Engineer: The starting design is a 73-residue minibinder against the ATP synthase epsilon chain of Mycoplasmopsis bovigenitalium.

Target: MNKLHLTISTPDGIFLEEYINSISVKTIDSGAITFLYGHGAFMGSLAIDKLTINNPGDDNYRVCVIGGGLIYTDGYELKIITNDITLKESINIDETQSRRNKILDQLKFASKKDAISLENQLRKIILKINIYNEK

Starting binder: MTVDEMLEELRKLLAEYKAKPTKETNKKIVYSVLDAYTAINEFQKETGDKEKTEEITELHKEYIDIYFDLLAQ

In silico complex, binder last:
């Protein structure tokens, strides 16, 4: 079985390196894409969204929240660089809900410049809460 | 900031990264490329001009090659 070689890294090093069946991401310019072995070349940027590795029921099924990133693939290797990625299993729900409440309070009085940053943080937090509560 | 200014800023960041690869500069490059893709895609939609899209693609590929070469050391 041919598998895609995935590398996801952050400034702190390799977050994940595996051979996978599929990865599903949301790209800024081309929308949602699922990459498999031999998909063809792609280069672009990732939206703040859910990132899914493999399918439900697979041993290596993984769900993440990615805070944006860069993607490159030649159809056989797929490389992602991001400043912010969190595994579903690593979500601290109490901390995440506390941060949501703090950001909502901050938005009440934020300047337009600060509001953009806070809204992006809030988007990530809402994704984390939704993923944590799935099932 | 114009598309040309974004591309020039990215080139400066890449030169800095090649000279001294730091986590801070790496983080700045990722944000800079993300911002540039967004602005350049709008520029291409408005003008039909693909030159800037080709340029950001080349800089993105250069960065990916450098980053993963360093990571493999």
């Amino acid at each position: 079985m041919n598998k895609l070689h995935l590398t996801i890294s952050t400034p702190d090093g390799i977050f994940l390196e595996e051979y996978i069946n599929s990865i599903s991401v949301k790209t800024i310019d081309s929308g949602a894409i699922t990459f498999l072995y031999g998909h063809g070349a792609f280069m672009g940027s990732l939206a703040i969204d859910k990132l899914t590795i493999n399918n439900p029921g697979d041993d290596n099924y993984r769900v993440c929240v990615i805070g944006g990133g860069l993607i490159y693939t030649d159809g056989y290797e797929l490389k992602i660089i991001t400043n912010d990625i969190t595994l579903k299993e690593s979500i601290n729900i109490d901390e995440t809900q506390s941060r949501r409440n703090k950001i909502l309070d901050q938005l009440k009085f934020a300047s337009k410049k600060d509001a953009i940053s806070l809204e992006n943080q809030l988007r990530k937090i809402i994704l984390k809460i939704n993923i944590y509560n799935e099932k | 900031m114009t598309v040309d200014e974004m591309l020039e800023e990215l080139r400066k960041l890449l030169a800095e990264y090649k000279a001294k690869p730091t986590k801070e500069t790496n983080k700045k490059i990722v944000y800079s490329v993300l911002d540039a893709y967004t602005a350049i895609n709008e520029f291409q939609k408005e003008t039909g001009d693909k030159e800037k899209t080709e340029e950001i693609t080349e800089l993105h590929k250069e960065y990916i090659d450098i980053y993963f070469d360093l990571l493999a050391q």

How does it sit?

Analyst: Its second and third helices lie across the target's strands. In helix 2, L34 and Y37 cover the area around target G44, S45 and L70, while K23 and K27 reach loop residues D12 and N83. Helix 3 runs from target M43 past Y72 and I81 to S9 and I14. All structures here are modeled, so every effect on binding is a prediction.

Engineer: What does F68S do? Binder F68 rests against target T7, K79 and I81.

Analyst: The candidate ranks far worse, and the model cannot place it reliably. A small polar serine probably leaves bare the strand surface that the hydrophobic ring covers.

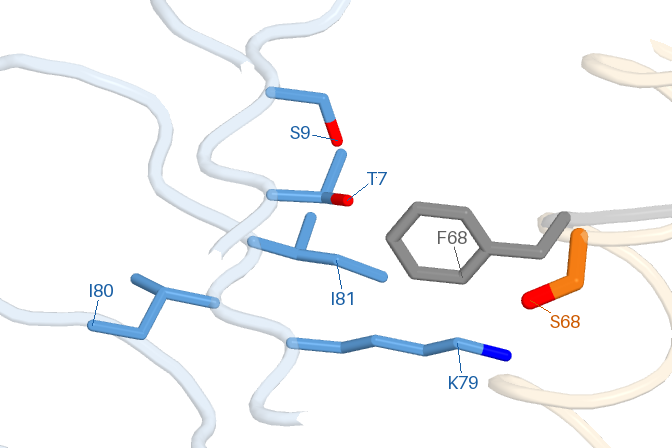
F68S laid onto the earlier pose near target T7, S9, K79 and I81, with the old side chain gray, the new one orange and target residues blue. The close-ups each come from a single predicted structure, whose polar contacts are dashed; the text goes by what most predictions agree on, which may be fewer bonds.

Engineer: And Q44L? That helix 2 glutamine has no steady contact with the target.

Analyst: It ranks far better and becomes the incumbent, the design to beat. L44 makes no steady contact either, but binder V30, Y37 and F68 gain target P11, L70 and S9 respectively, while K23 and K27 lose loop contacts. Leucine may stabilize the helical bundle, though the contacts offer no direct explanation.

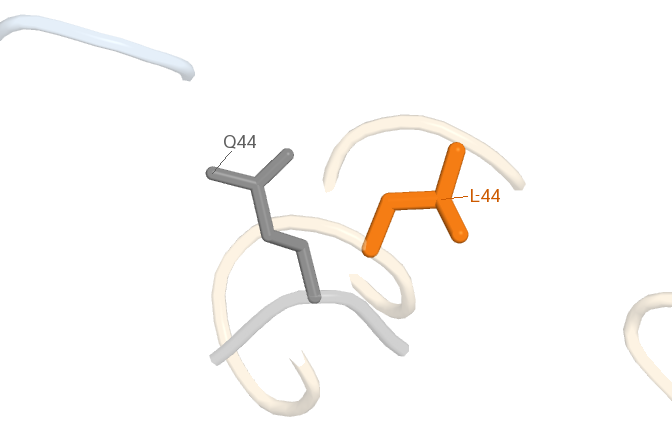
Q44L, with the old binder laid onto the new pose and no target residue close enough to draw.

Engineer: Then E16A/N41T/I56Q? Of these, only N41 engages the target, hydrogen bonding to its S45.

Analyst: This ranks better, and all three substitutions carry forward. T41 only grazes target D29, which gains a salt bridge from binder K45; A16 and Q56 stay off the interface. No single substitution can take the credit.

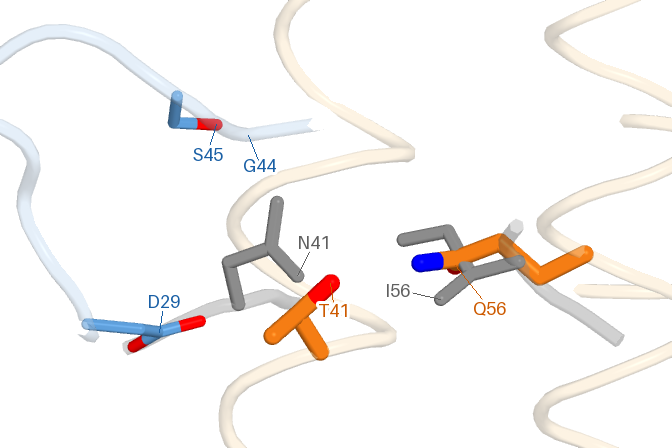
N41T and I56Q, with target D29, G44 and S45.

Engineer: What about Y37I/K61Y/L71I? Y37 lies against target M43, G44 and L70 and hydrogen bonds to the M43 backbone. K61 touches target Y72, and L71 target I14.

Analyst: Far worse, with no dependable binding arrangement. Contacts are disturbed at both ends of the interface, so the cause is unresolved.

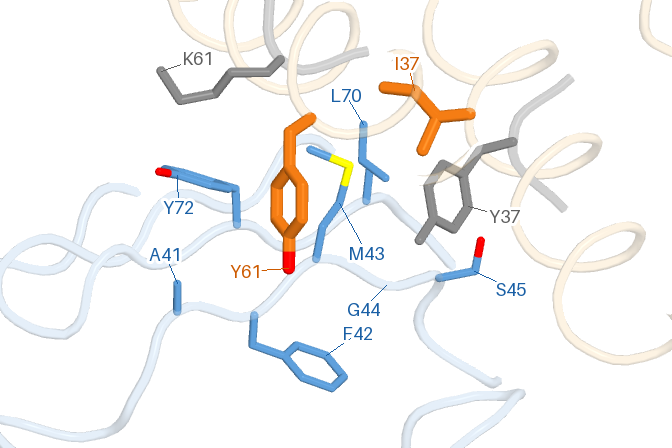
Y37I and K61Y laid onto the earlier pose, near target M43, G44, L70 and Y72.

Engineer: Take K27D/Y37N/Y67D. Y37 is as before, K27 brushes target P11 and D12, and Y67 covers target S9 and I81, hydrogen bonding to S9 and the T10 backbone.

Analyst: It ranks far worse, and its placement is uncertain. Two rings disappear and an acid arrives near target D12. Lost packing and charge repulsion are both plausible.

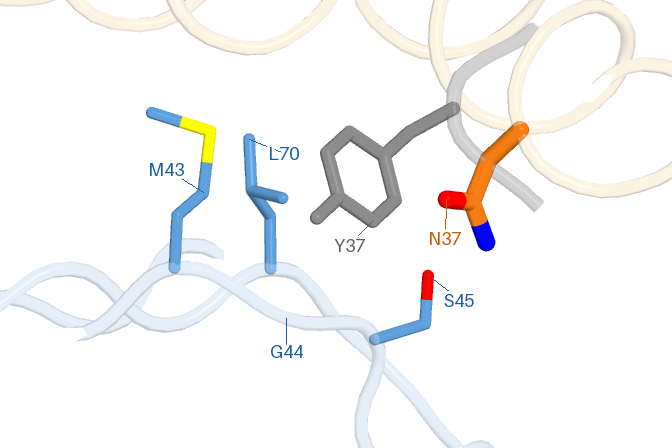
Y37N laid onto the earlier pose, beside target M43, G44, S45 and L70.

Engineer: How does Y17F fare? Y17 is in helix 1, without steady target contact.

Analyst: Worse than the incumbent. F17 also stays off the target; binder K27 gains target P11, and the salt bridge to target D29 disappears. The hydroxyl may matter within the binder, but the contacts leave that open.

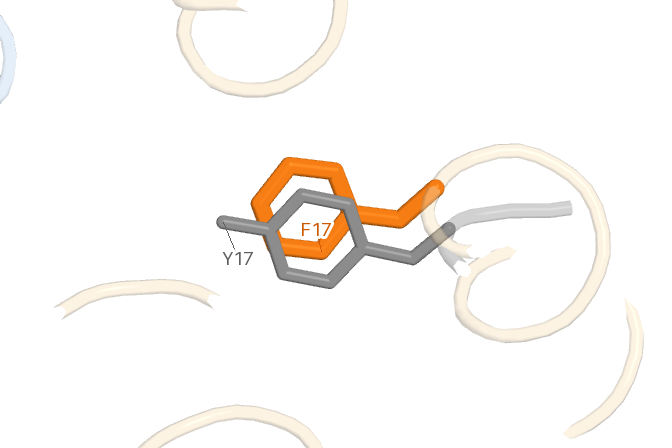
Y17F, with no target residue near enough to draw.

Engineer: And L34F/F68H? L34 leans on target L70, and F68 now spans target T7, S9, K79 and I81.

Analyst: The pair ranks far worse and finds no convincing pose. A more polar ring at 68 would fit the serine result, although phenylalanine at 34 could also crowd target L70.

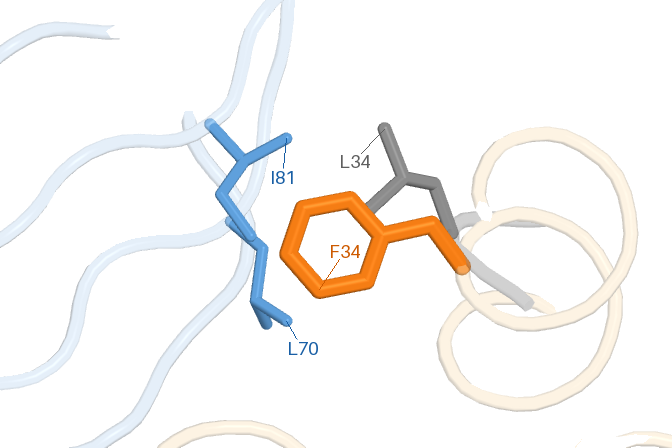
L34F laid onto the earlier pose, with target L70 and I81.

Engineer: Consider Y63R/Y67W/F68M. All three original rings touch target I81, and Y67 also hydrogen bonds to target S9 and T10.

Analyst: That ranks far worse, without a trustworthy pose. Adding a charge, enlarging one ring and replacing another with a flexible chain probably spoils the fit around target I81, in unknown shares.

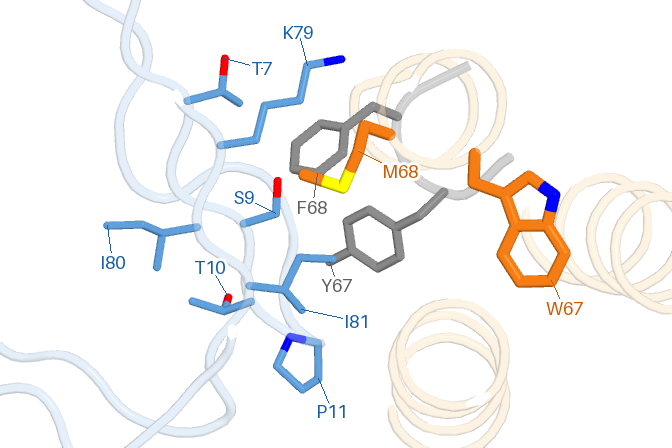
F68M and Y67W, with target T7, S9, T10, K79 and I81.

Engineer: What happens with I64Q/L71I? I64 sits against target L70 and Y72, and L71 against target I14.

Analyst: The ranking is far worse. Q64 contacts target Y72 and I81 and hydrogen bonds to the K79 backbone, while I71 only skims S9 and I14. Binder Y37 loses target M43. The new bond may not repay burying an amide among hydrophobic groups, but looser packing at 71 could also contribute.

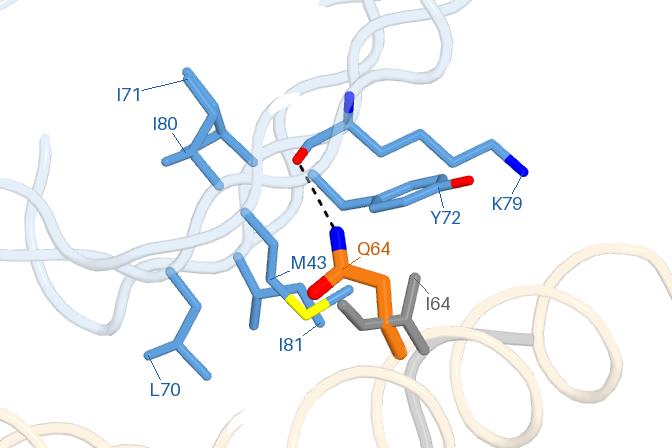
I64Q among target M43, L70, Y72, K79 and I81.

Engineer: And Y37W alone, replacing the tyrosine over target M43, G44 and L70?

Analyst: It ranks worse. W37 keeps only target L70. Binder L34 gains target T82 and N83, but links to target S45 and D29 are lost. The larger ring may fit poorly here.

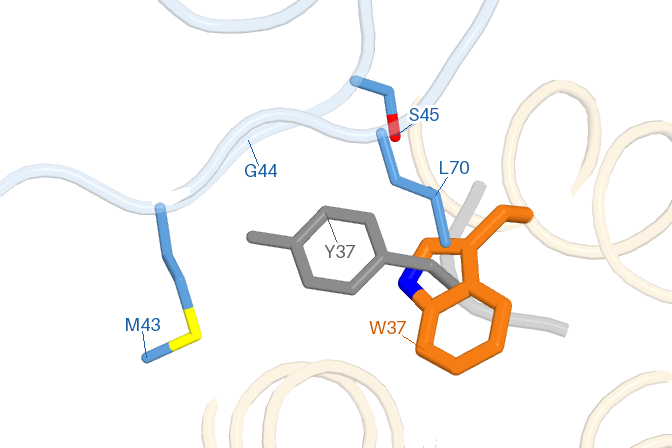
Y37W beside target M43, G44, S45 and L70.

Engineer: What of Y37V/F68Y/L71W? Those positions cover the target's M43 area, its strands around I81, and its I14, respectively.

Analyst: This candidate ranks far worse and has no reliable placement. Extra bulk at 68 and 71 might crowd the target, but with 37 shrinking too, tyrosine at 68 cannot be judged separately.

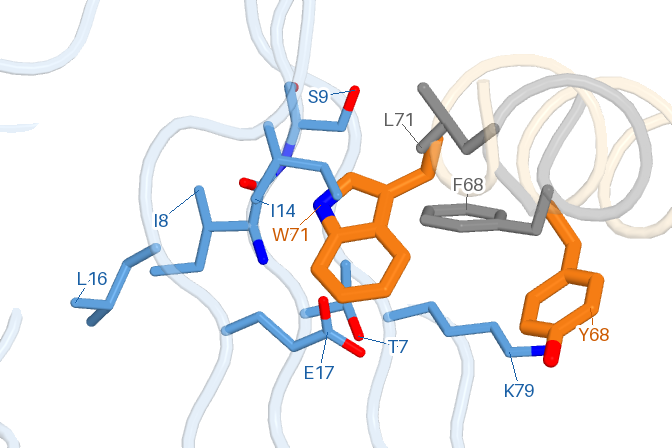
F68Y and L71W laid onto the earlier pose, near target T7, S9, I14 and K79.

Engineer: How about K61V, where the lysine touches target Y72?

Analyst: It ranks about the same, so the incumbent stays. V61 still meets target Y72, and binder K27 and Y31 gain target P11. A short hydrocarbon contact seems sufficient, with no need for the charge.

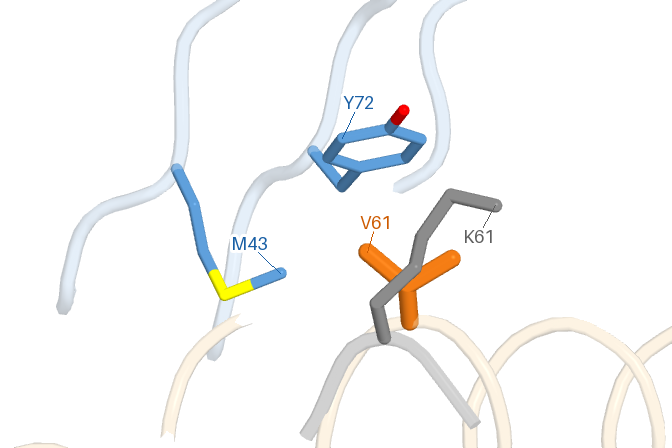
K61V with target M43 and Y72.

Engineer: Then Y37T/T38S/T57M? Besides Y37's contacts around target M43, T38 hydrogen bonds to target S45 and T57 touches M43.

Analyst: Together they rank worse. T37 retains only target L70, S38 sits loosely by target I28 and S45, and M57 keeps M43. Weaker contact along this edge is a possible cause, though no substitution is isolated.

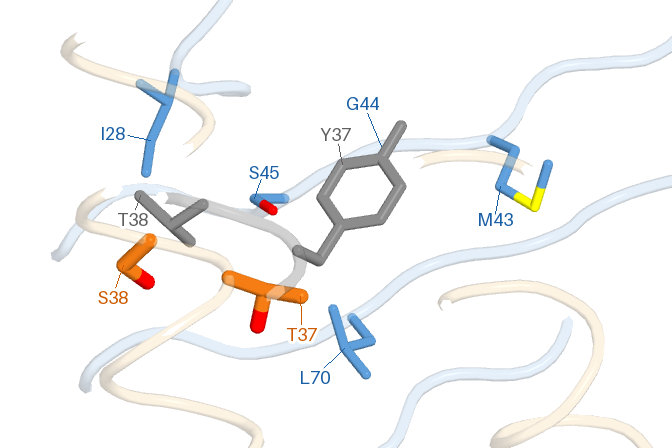
Y37T and T38S near target I28, M43, G44, S45 and L70.

Engineer: And V30L/K61R/I64V? V30 meets target P11, K61 meets target Y72, and I64 meets both L70 and Y72.

Analyst: It ranks far worse, and the binder shifts. L30 keeps target P11, R61 moves to M43, and V64 hardly reaches Y72 or I81. Binder Y37 loses target M43 and G44. Valine may underfill the center, but the other substitutions could also drive the shift.

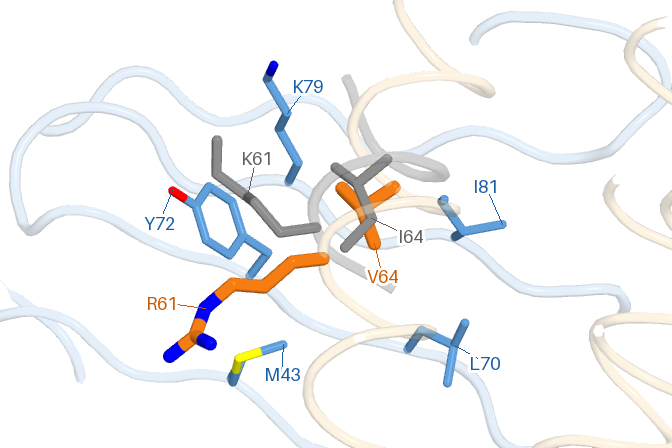
I64V and K61R, with target M43, L70, Y72, K79 and I81.

Engineer: What does Y37F do? It removes the hydroxyl from the ring that hydrogen bonds to the target's M43 backbone.

Analyst: It ranks level with the incumbent and is not kept. F37 touches only target L70, so that bond looks dispensable. Tryptophan loses much the same contacts, which suggests those losses alone do not explain its poorer ranking.

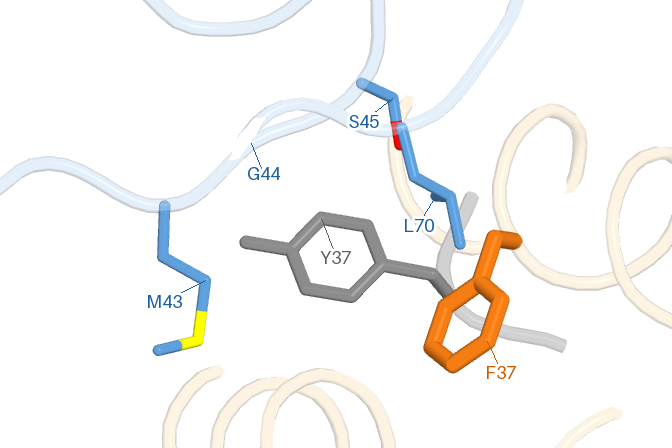
Y37F beside target M43, G44, S45 and L70.

Engineer: And S32A/H60L? S32 has no steady target contact, while H60 lies against target M43.

Analyst: The pair ranks better and becomes the incumbent. L60 keeps target M43, and A32 stays off the interface. Binder N26 gains hydrogen bonds to the target's T10 and P11 backbone, while the links to S45 and D29 go. Leucine plausibly suits methionine's nonpolar side chain, and alanine favors a helix; either could help.

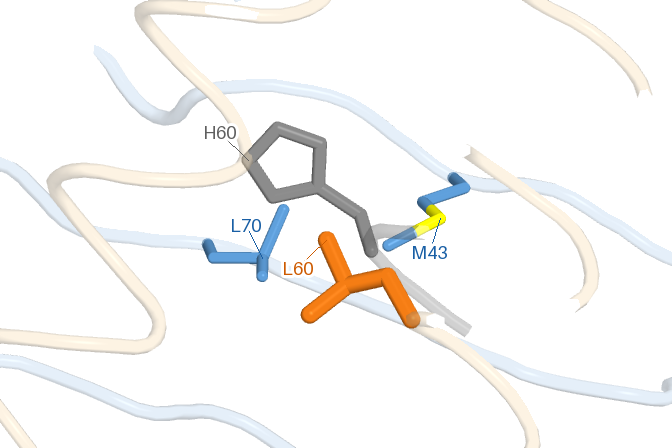
H60L with target M43 and L70.

Engineer: What about K61S/Y67E/F68L? K61 now touches target M43 and Y72, Y67 contacts and hydrogen bonds to target S9, and F68 spans T7, S9, K79 and I81.

Analyst: It ranks far worse. S61 keeps target Y72, E67 still bonds to S9, and L68 reaches only T7 and K79. Binder I64 and D65 lose target Y72. Keeping the hydrogen bond apparently cannot offset the combined loss of packing.

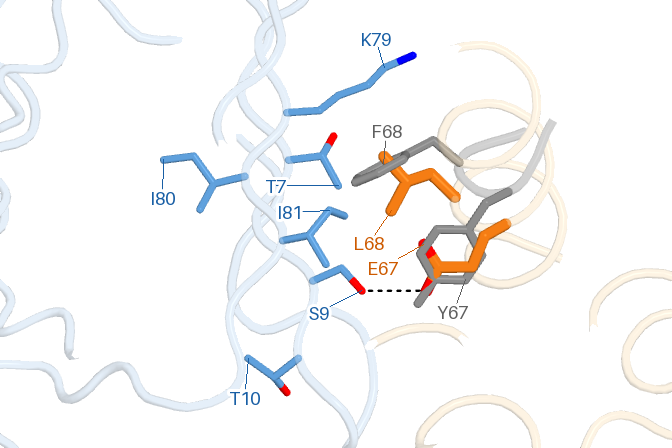
F68L and Y67E, with target T7, S9, T10, K79 and I81.

Engineer: Then Q56R/A72S, at two binder positions without steady target contact?

Analyst: The ranking is essentially unchanged, and neither is kept. Both new residues remain off the interface, which probably explains the tolerance.

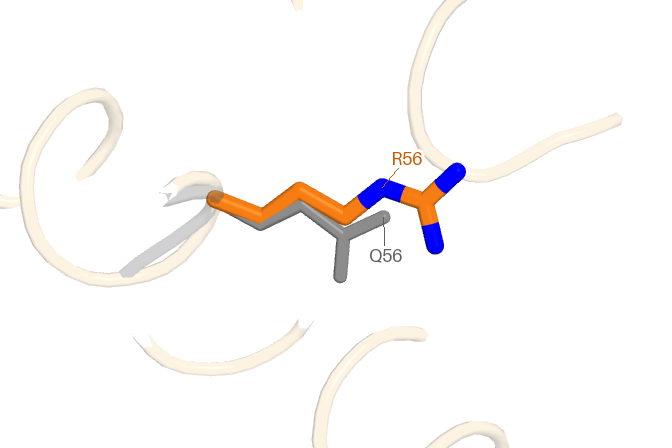
Q56R, with no target residue close enough to draw.

Engineer: And Y37N by itself? In this incumbent, Y37 rests on target M43, G44 and L70.

Analyst: It ranks about the same, so tyrosine stays. N37 hydrogen bonds to target S45 and still touches L70, while binder I64 and Y67 gain target L70 and I81. A ring seems optional here. That points toward K27D or Y67D in the earlier triple, although the background differs.

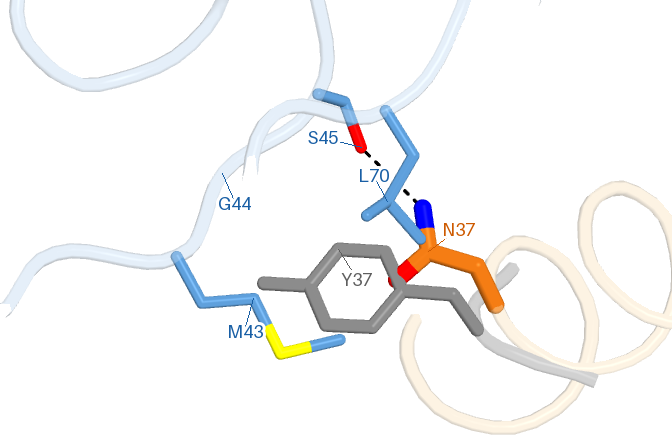
Y37N with target M43, G44, S45 and L70.

Engineer: Which design comes out best overall?

Analyst: The one carrying E16A/S32A/N41T/Q44L/I56Q/H60L. It ranks far better than the start, with a confidently predicted interface.

Final binder: MTVDEMLEELRKLLAAYKAKPTKETNKKIVYAVLDAYTAITEFLKETGDKEKTEEQTELLKEYIDIYFDLLAQ

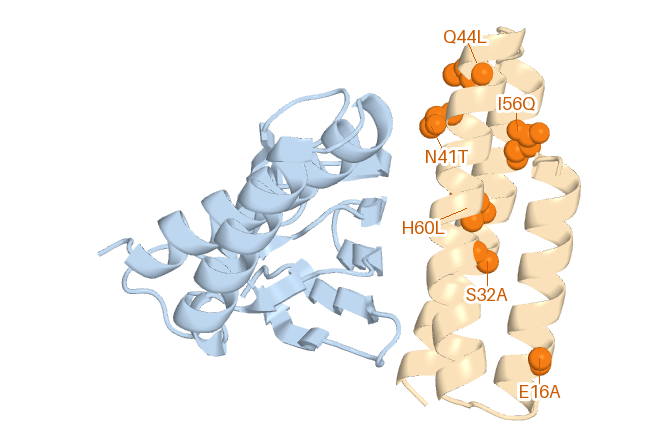
The final complex, with the target pale blue, the binder pale orange and side chains that differ from the start as orange spheres.

Engineer: What does this target want from a binder?

Analyst: The predictions favor hydrophobic coverage of its strands, edged with polar contacts. The clearest case is phenylalanine at binder 68, over target T7, S9, K79 and I81. They also favor keeping I64 against target Y72 and I81, Y67 at S9, L71 at I14, and V30 and L34 toward P11 and L70, although those positions change only in combinations. Around that core, binder N26 bonds to the target's T10 and P11 backbone, and binder K23 and D65 form salt bridges with target D12 and K79.

Leucine at 60 against target M43 is favored together with A32, and leucine at 44 brings a large predicted gain without steady target contact. Position 61 tolerates valine, and 37 accepts tyrosine, phenylalanine or asparagine. The predictions argue against tryptophan at 37, phenylalanine at 17, serine at 68, and combinations that trade helix 3's central packing for smaller or more polar side chains.